Editing a nanobody against prophage P1 protein 11

The target is prophage P1 protein 11, a phage transcription regulator from Bacilli.

Target sequence: MNHSELIVNRMYEYMREQNITLNRLADLSGITASTLSNIVNRNSVPKADTLYKICIGLNISLTEFFNFPPYNEVKKD

Starting nanobody, numbered sequentially along the chain: EVQLVESGGGVVQPGGSLRLSCVASRITGSILMMAWYRQTPGNQRDWLATILSNNNRYYADSVKGRFTVSRDNAKNTVYLQMNSLRPEDTALYYCRDEADDYWGQGTLVTVSS

In silico complex, binder last:
């Protein structure tokens, strides 16, 4: 699973827990609905400032959002 | 305006299978997040499954392993394959566009001997 898929999946998991739609999340985040839909559709990794806004909309921190593998660990050889 | 139409409901014996369809019309672009819910009389709608445009799928524990959600983007259609049906699966089944909170009218599934 690539990084874009990991991020979209994590975002959806929070949306499910909060029972909110993508367009509602866009409103809460202060970003356009098309910005969020492009993230879901294009399978591209959003920039950190966009992720920060999404996390505000979800009422969580960037740290909480990324508290799952591989982002909460460092792989060693 | 988006319209969602469910079909494929009917009467089936316990242990049987049905495939439901949800056709979306008047959409701009692709189906981003489509979910299936069901409702029994006097109760709230229960979430069952969701498919995302990246083809990730999510299932409620009550249907995991028995139900499969899939999509055909060319037809703007999402499917719910229901296997090993039980009498408690009897309900009105709805699809929901979770990007913009549109609902279909529902299709009835009855699981009875």
């Amino acid at each position: 699973m690539n990084h874009s898929e990991l991020i979209v999946n994590r975002m959806y998991e929070y949306m499910r827990e909060q029972n909110i739609t993508l367009n509602r999340l866009a409103d809460l985040s202060g970003i356009t609905a098309s910005t969020l839909s492009n993230i879901v559709n294009r399978n591209s990794v959003p920039k950190a400032d966009t992720l920060y806004k999404i996390c505000i909309g979800l009422n969580i921190s960037l740290t909480e959002f990324f508290n799952f593998p591989p982002y909460n660990e460092v792989k060693k050889d | 305006e988006v319209q969602l139409v469910e079909s494929g409901g009917g009467v089936v014996q316990p242990g049987g299978s049905l495939r439901l369809s949800c056709v979306a019309s008047r959409i701009t672009g692709s189906i981003l997040m489509m979910a299936w819910y069901r409702q029994t009389p006097g109760n709230q709608r229960d979430w069952l499954a969701t498919i995302l445009s990246n083809n990730n799928r999510y299932y409620a524990d009550s249907v995991k392993g028995r139900f499969t959600v899939s999509r055909d983007n060319a037809k703007n259609t999402v499917y719910l394959q229901m296997n090993s049906l039980r009498p408690e699966d009897t309900a009105l089944y709805y699809c929901r566009d979770e990007a913009d909170d549109y609902w279909g009218q529902g299709t009835l599934v009855t699981v009875s001997s």

All structures and outcomes here are computed predictions, and none has been tested at the bench.

What happens with T50N and N54Q, both in the nanobody's CDR2? T50 rests against the target's Y12 and hydrogen-bonds to it, while N54 only grazes the target's E5, V8 and N9.

Result: The pair is predicted to diminish binding sharply, and the starting design remains the incumbent. The candidate cannot be placed reliably on the target, so its contacts are unknown. Threonine's compact mix of hydroxyl and methyl may suit Y12 better than an amide does.

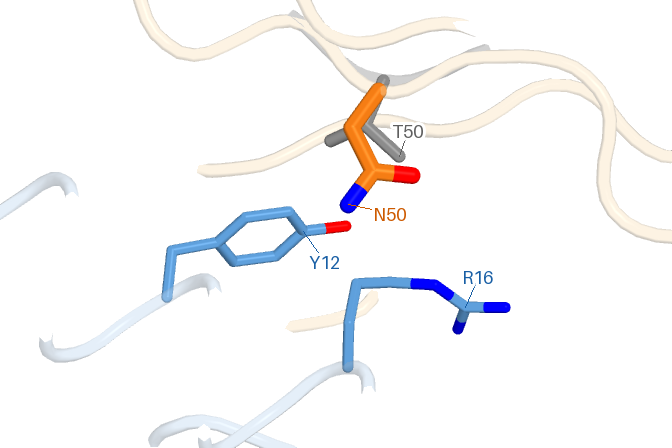
T50N laid onto the earlier design's pose near target Y12 and R16, with the old side chain gray, the new one orange and target residues blue. Each close-up shows one of several predicted models, with close polar atoms joined by dashes; the description keeps to bonds found in a majority of the models.

How do L52F in CDR2 and D100N in CDR3 fare? L52 lies against the target's Y12, and D100 hydrogen-bonds to the target's N23.

Result: The modelled interaction gets weaker. F52 reaches target V8 and V40 as well as Y12, and N100 keeps the hydrogen bond, but the binder's M33 loses touch with target M15. The ring may nudge its neighbors, or the lost charge may matter.

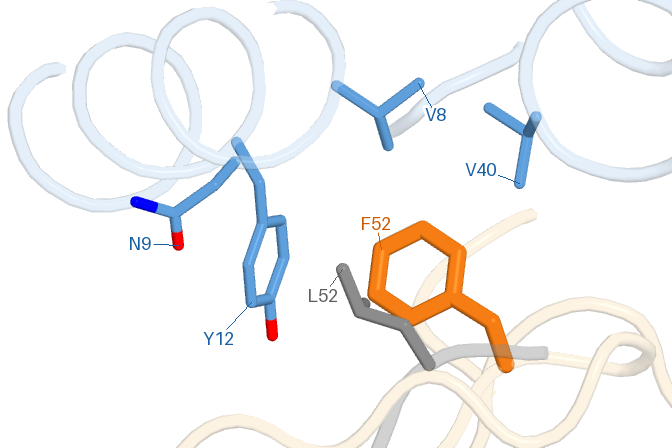
L52F with target V8, N9, Y12 and V40.

What about N54S and Y58M in CDR2? N54 is hardly in contact, whereas Y58 hydrogen-bonds to target N9 and leans on target Y12.

Result: This candidate is predicted to boost binding and becomes the incumbent. M58 gives up the hydrogen bond and lies along N9 and Y12, while S54 skims target V40 and N41. The binder's W47 now meets Y12, L52 meets V40, and the A99 backbone bonds to target T21, though L32 leaves N41. A flexible methionine may let the nanobody settle more closely against the helix, but either edit could be responsible.

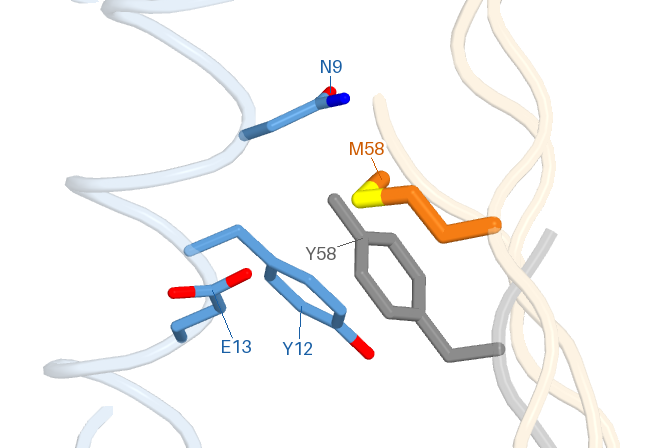
Y58M with target N9, Y12 and E13.

What comes of S53W in CDR2 with D101S in CDR3? S53 hydrogen-bonds to target N41, and D101 sits against target T21.

Result: Predicted binding diminishes. W53 still bonds to N41 and adds surface contact, and the binder's D100 moves against target N23, but S101 scarcely reaches T21. Shortening residue 101 may cost more than the large ring returns.

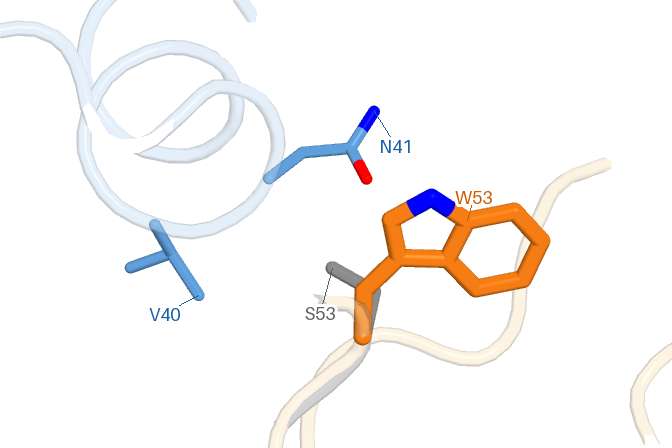
S53W with target V40 and N41.

How does the incumbent respond to T50Q and S54A? In CDR2, T50 both touches and hydrogen-bonds to target Y12, and S54 brushes target V40 and N41.

Result: The modelled interaction gets much weaker, with no dependable placement on the target. Both amides tried at position 50 have now gone this way, each alongside an edit at the lightly engaged position 54. That suggests the space beside Y12 fits threonine closely.

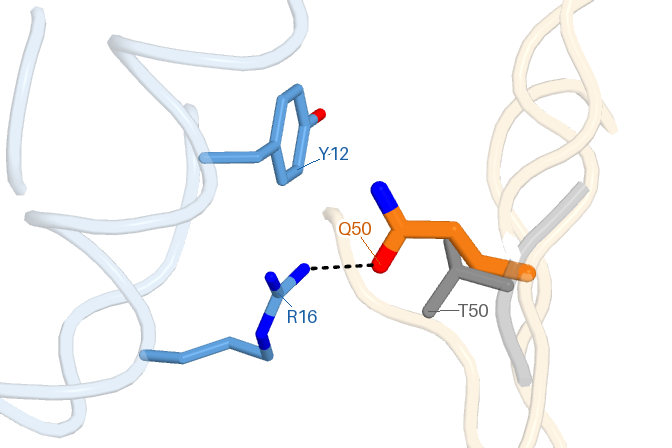
T50Q with target Y12 and R16.

What do A99G and D100M do to CDR3? The A99 backbone hydrogen-bonds to target T21 and N23, including a bond to the N23 backbone, and D100 also bonds to N23.

Result: A large drop in binding is predicted. G99 keeps only the backbone-to-backbone bond, and M100 makes no more than glancing contact with N23. The binder's W47 and L52 also slip off target Y12 and V40. Glycine probably loosens the loop, while methionine is a poor substitute for a hydrogen-bonding carboxylate.

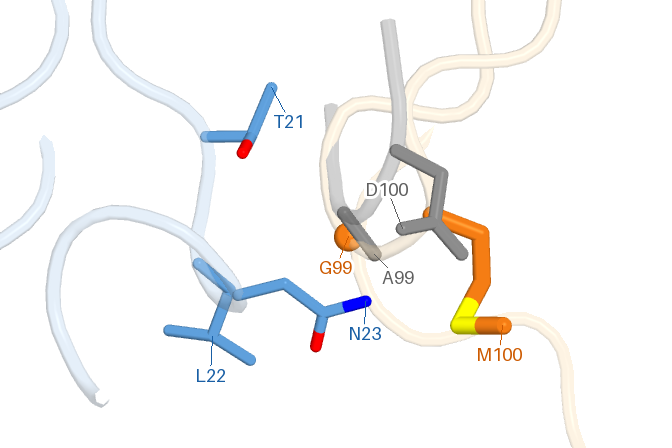
A99G and D100M with target T21, L22 and N23.

Where do L52G and D100E lead? L52 in CDR2 now rests on target V40, and D100 in CDR3 holds its hydrogen bond to target N23.

Result: They are predicted to diminish binding greatly, and the complex has no trustworthy arrangement. Glycine removes the hydrophobic side chain that covers V40, and glutamate keeps the charge but may overshoot N23. Either could explain the loss.

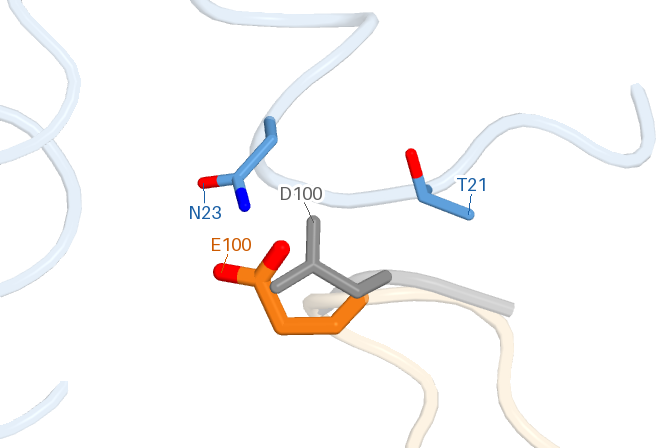
D100E laid onto the earlier design's pose near target T21 and N23.

What is the effect of L32R in CDR1 with S53Y in CDR2? L32 touches target S37, and S53 hydrogen-bonds to target N41.

Result: The modelled interaction becomes far weaker. R32 only skirts target N23, S37 and N41, while Y53 leans on N41 without the hydrogen bond. The likely trouble is that arginine finds no acidic partner here and tyrosine holds its hydroxyl too far out.

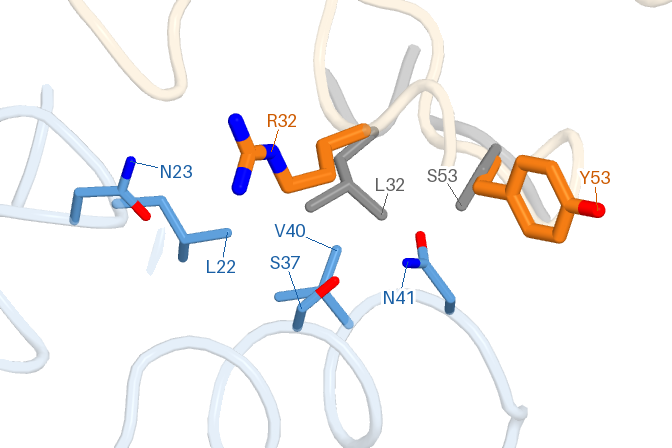
L32R and S53Y with target L22, N23, S37, V40 and N41.

How about M58L in CDR2 and A99H in CDR3? M58 spans target N9 and Y12, and A99 bonds through its backbone to target T21 and N23.

Result: This combination is predicted to diminish binding. H99 keeps those bonds and reaches target L22, but L58 retains only Y12. Along the target's S37, V40 and N41, the binder's L32, L52 and S53 lose their respective contacts. Leucine may lack methionine's reach, or the histidine ring may shift the nanobody.

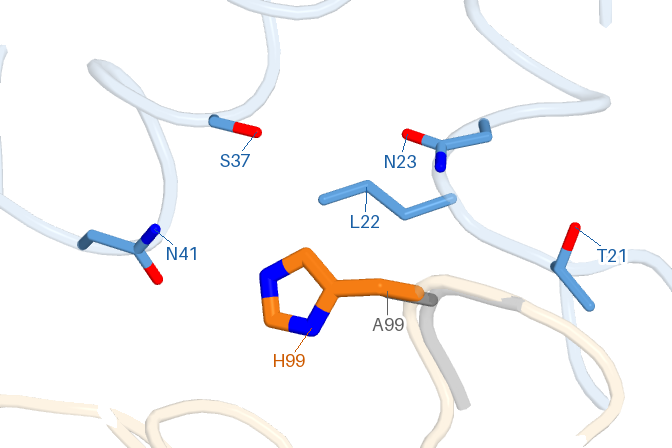
A99H with target T21, L22, N23, S37 and N41.

What follows from L32I in CDR1 and S54N in CDR2? L32 lies against target S37, while S54 sits at the fringe of target V40 and N41.

Result: Predicted binding is essentially unchanged, and the incumbent stays. I32 touches S37 and N41, and N54 rests on N41 and hydrogen-bonds to the backbone of V40 and N41. These added contacts bring no evident gain, perhaps because bonds at an exposed edge merely replace bonds to water.

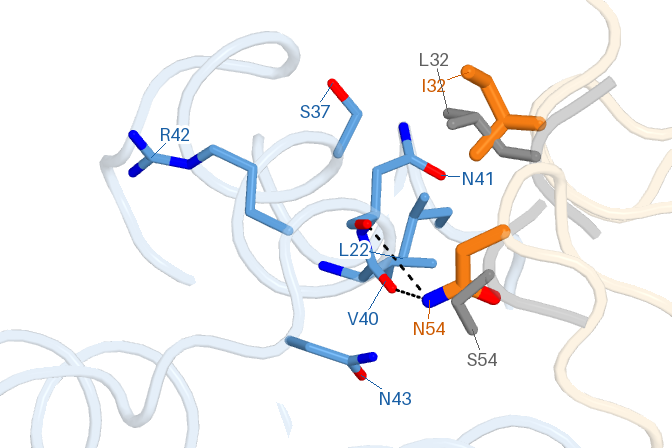
L32I and S54N with target L22, S37, V40, N41, R42 and N43.

How do A99M and D100Q play out in CDR3? The backbone of A99 bonds to target T21 and N23, and D100 bonds to N23.

Result: The modelled interaction weakens. M99 gains contact with target L22 and keeps its bonds to T21 and the N23 backbone, but loses its other bond to N23. Q100 only brushes T21 and N23. Every candidate replacing D100 has fallen behind, hinting that both its short reach and its charge matter, although none changes it alone.

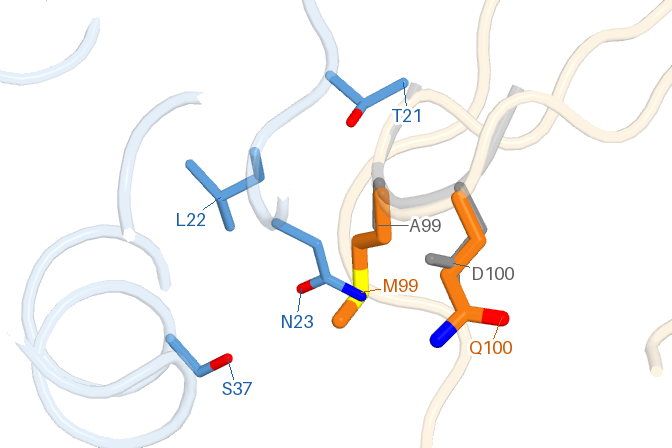
A99M and D100Q with target T21, L22, N23 and S37.

What happens with N56V in CDR2 and R96Y in CDR3? N56 touches target E5 and hydrogen-bonds to target N9, while R96 lies just within reach of target N19 and T21.

Result: Binding is predicted to diminish steeply, and no reliable binding geometry emerges, so contacts cannot explain it. Valine may be too short to make up for the lost bond, or tyrosine may disturb the base of CDR3.

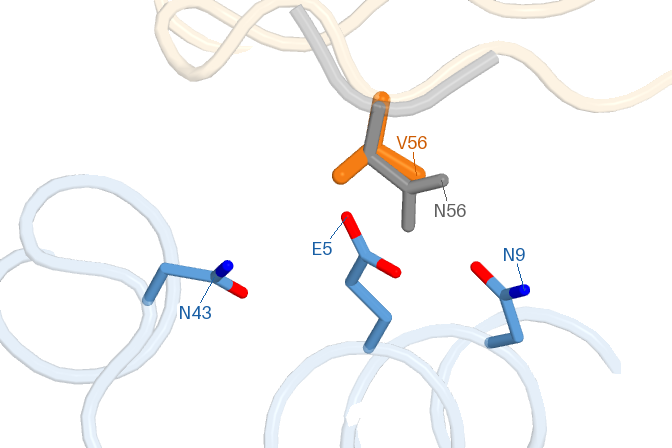
N56V with target E5, N9 and N43.

What does L32I do when paired with A99V? L32 in CDR1 contacts target S37, and A99 in CDR3 makes its backbone bonds to target T21 and N23.

Result: The modelled interaction gets stronger, making this the new incumbent. I32 shifts to target V40. V99 keeps the bonds to T21 and the N23 backbone, drops the other N23 bond, and nestles against target L22, which the binder's M33 releases. Since L32I appeared earlier in a neutral pair, V99 is the likelier contributor. Histidine and methionine reached L22 too, so valine's advantage may be its compact, branched shape, which favors an extended backbone.

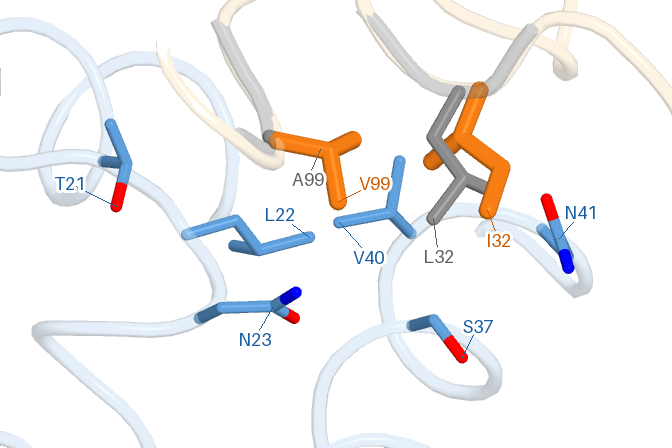
A99V and L32I with target T21, L22, N23, S37, V40 and N41.

How do N56M in CDR2 and D101H in CDR3 compare with that incumbent? N56 touches target E5 and bonds to target N9, and D101 rests on target T21.

Result: They are predicted to boost binding, and both are carried forward. M56 trades the hydrogen bond for contact along E5, V8 and N9 of the target's helix, while H101 spreads over N19, I20 and T21 in a target loop. The binder's R96 gains a bond to N19 and S54 moves from target N43 to N41, though I32 and M33 lose V40. Broader coverage at both sites plausibly explains the gain.

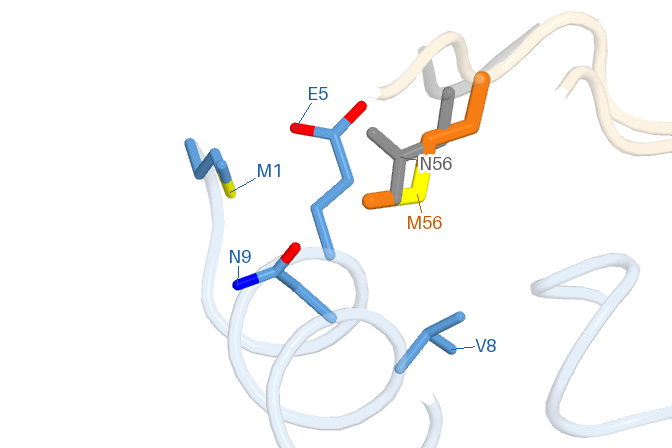
N56M with target M1, E5, V8 and N9.

What about M56N in CDR2 together with V99Y in CDR3? M56 lies along target E5, V8 and N9, and V99 pairs backbone to backbone with target N23.

Result: The modelled interaction gets much weaker. N56 recovers its bond to N9 and still touches E5, but leaves V8, and the binder's S54 comes off target N41. Y99 keeps the backbone bond and presses on target L22 and N23. Earlier incumbents carried N56, so tyrosine's bulk may account for some of the drop.

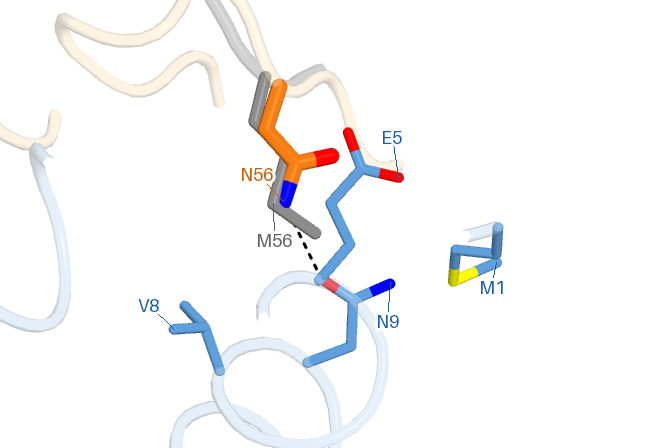
M56N with target M1, E5, V8 and N9.

What do L52G and S53Y do side by side in CDR2? L52 covers target V40, and S53 hydrogen-bonds to target N41.

Result: Predicted binding diminishes severely, leaving the nanobody's position uncertain. Each edit has already appeared in a candidate that fell far behind. Together they probably uncover V40 and sacrifice the short polar link to N41.

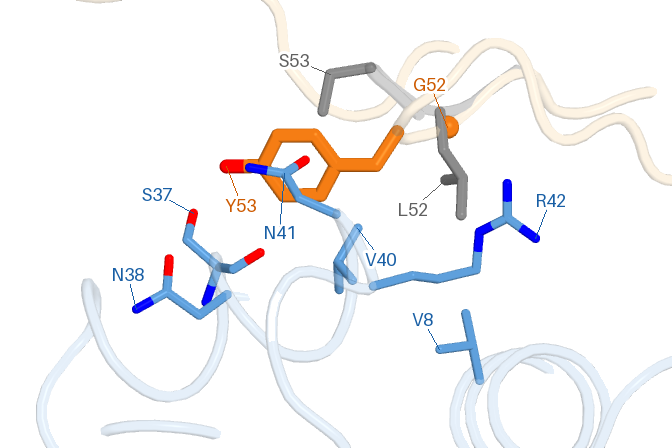
S53Y and L52G laid onto the earlier design's pose near target V8, S37, N38, V40, N41 and R42.

How does CDR3 take E98I and H101N? E98 touches and hydrogen-bonds to target Y12, and its backbone pairs with that of target L22. H101 covers target N19, I20 and T21.

Result: These edits are predicted to diminish binding. I98 keeps only the backbone bond, N101 retains only T21, and the binder's W47 loses a hydrogen bond to Y12. Isoleucine cannot accept a bond from the tyrosine hydroxyl, and asparagine covers less of the loop, so both may contribute.

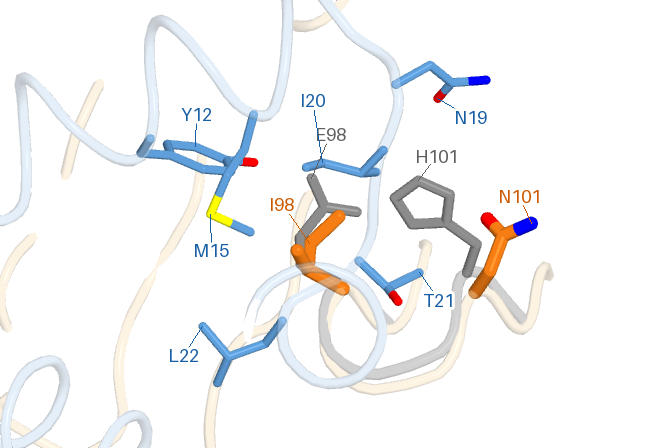
E98I and H101N with target Y12, M15, N19, I20, T21 and L22.

What comes of I32T in CDR1 and M56F in CDR2? I32 now only grazes target L22, S37, V40 and N41, while M56 lies along target E5, V8 and N9.

Result: The modelled interaction stays about level, and the incumbent is kept. T32 remains peripheral, and F56 keeps E5 and N9 while exchanging V8 for target M1. Position 56 seems to accept more than one large hydrophobic side chain.

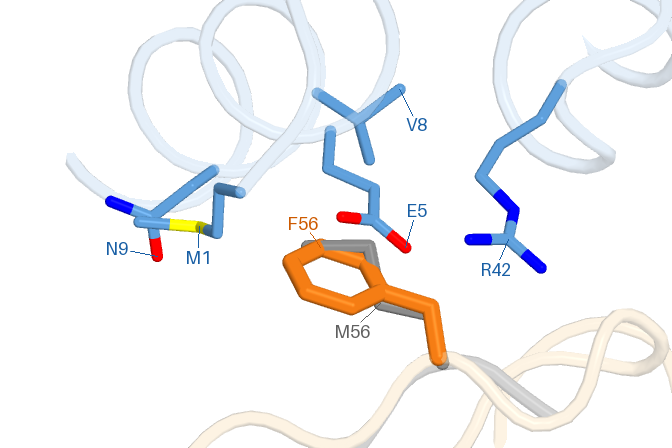
M56F with target M1, E5, V8, N9 and R42.

The best design is the candidate that added N56M and D101H, which also carries L32I, N54S, Y58M and A99V. It is predicted to bind far more strongly than the starting nanobody, with a confidently modelled interface.

Final sequence: EVQLVESGGGVVQPGGSLRLSCVASRITGSIIMMAWYRQTPGNQRDWLATILSSNMRMYADSVKGRFTVSRDNAKNTVYLQMNSLRPEDTALYYCRDEVDHYWGQGTLVTVSS

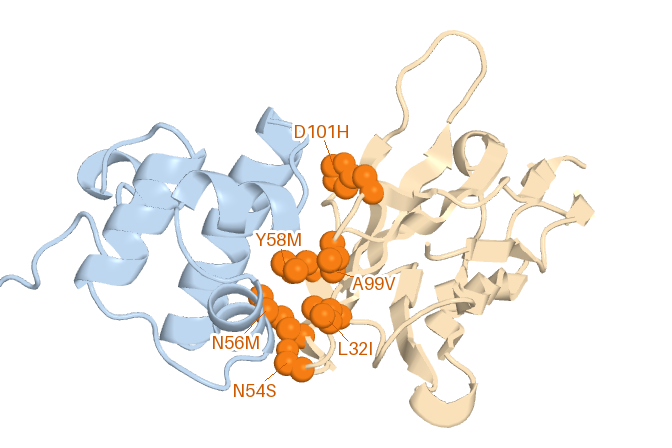
The final complex, with the target pale blue, the binder pale orange and side chains that differ from the start as orange spheres.

So what does this target want? Because the edits come in pairs, single-position preferences are inferences. The predictions favor surrounding the target's Y12 with the binder's M33, W47, T50, M58 and E98, with W47, T50 and E98 supplying hydrogen bonds. Along the same helix, they favor long hydrophobic side chains over target E5, V8 and N9: methionine at 58, and methionine or phenylalanine at 56. Target V40 is best met by leucine at 52, and target N41 by a small hydrogen-bonding residue such as S53.

In CDR3, the predictions favor backbone pairing of binder 98 and 99 with target L22 and N23, a compact valine at 99, aspartate at 100 for N23, and R96 and H101 against the target's N19 to T21 loop. Binder positions 32 and 54 appear to tolerate modest swaps. The choices they disfavor are amides at 50, glycine at 52 or 99, aromatic rings at 52, 53 or 99, arginine at 32, and longer or uncharged replacements for D100.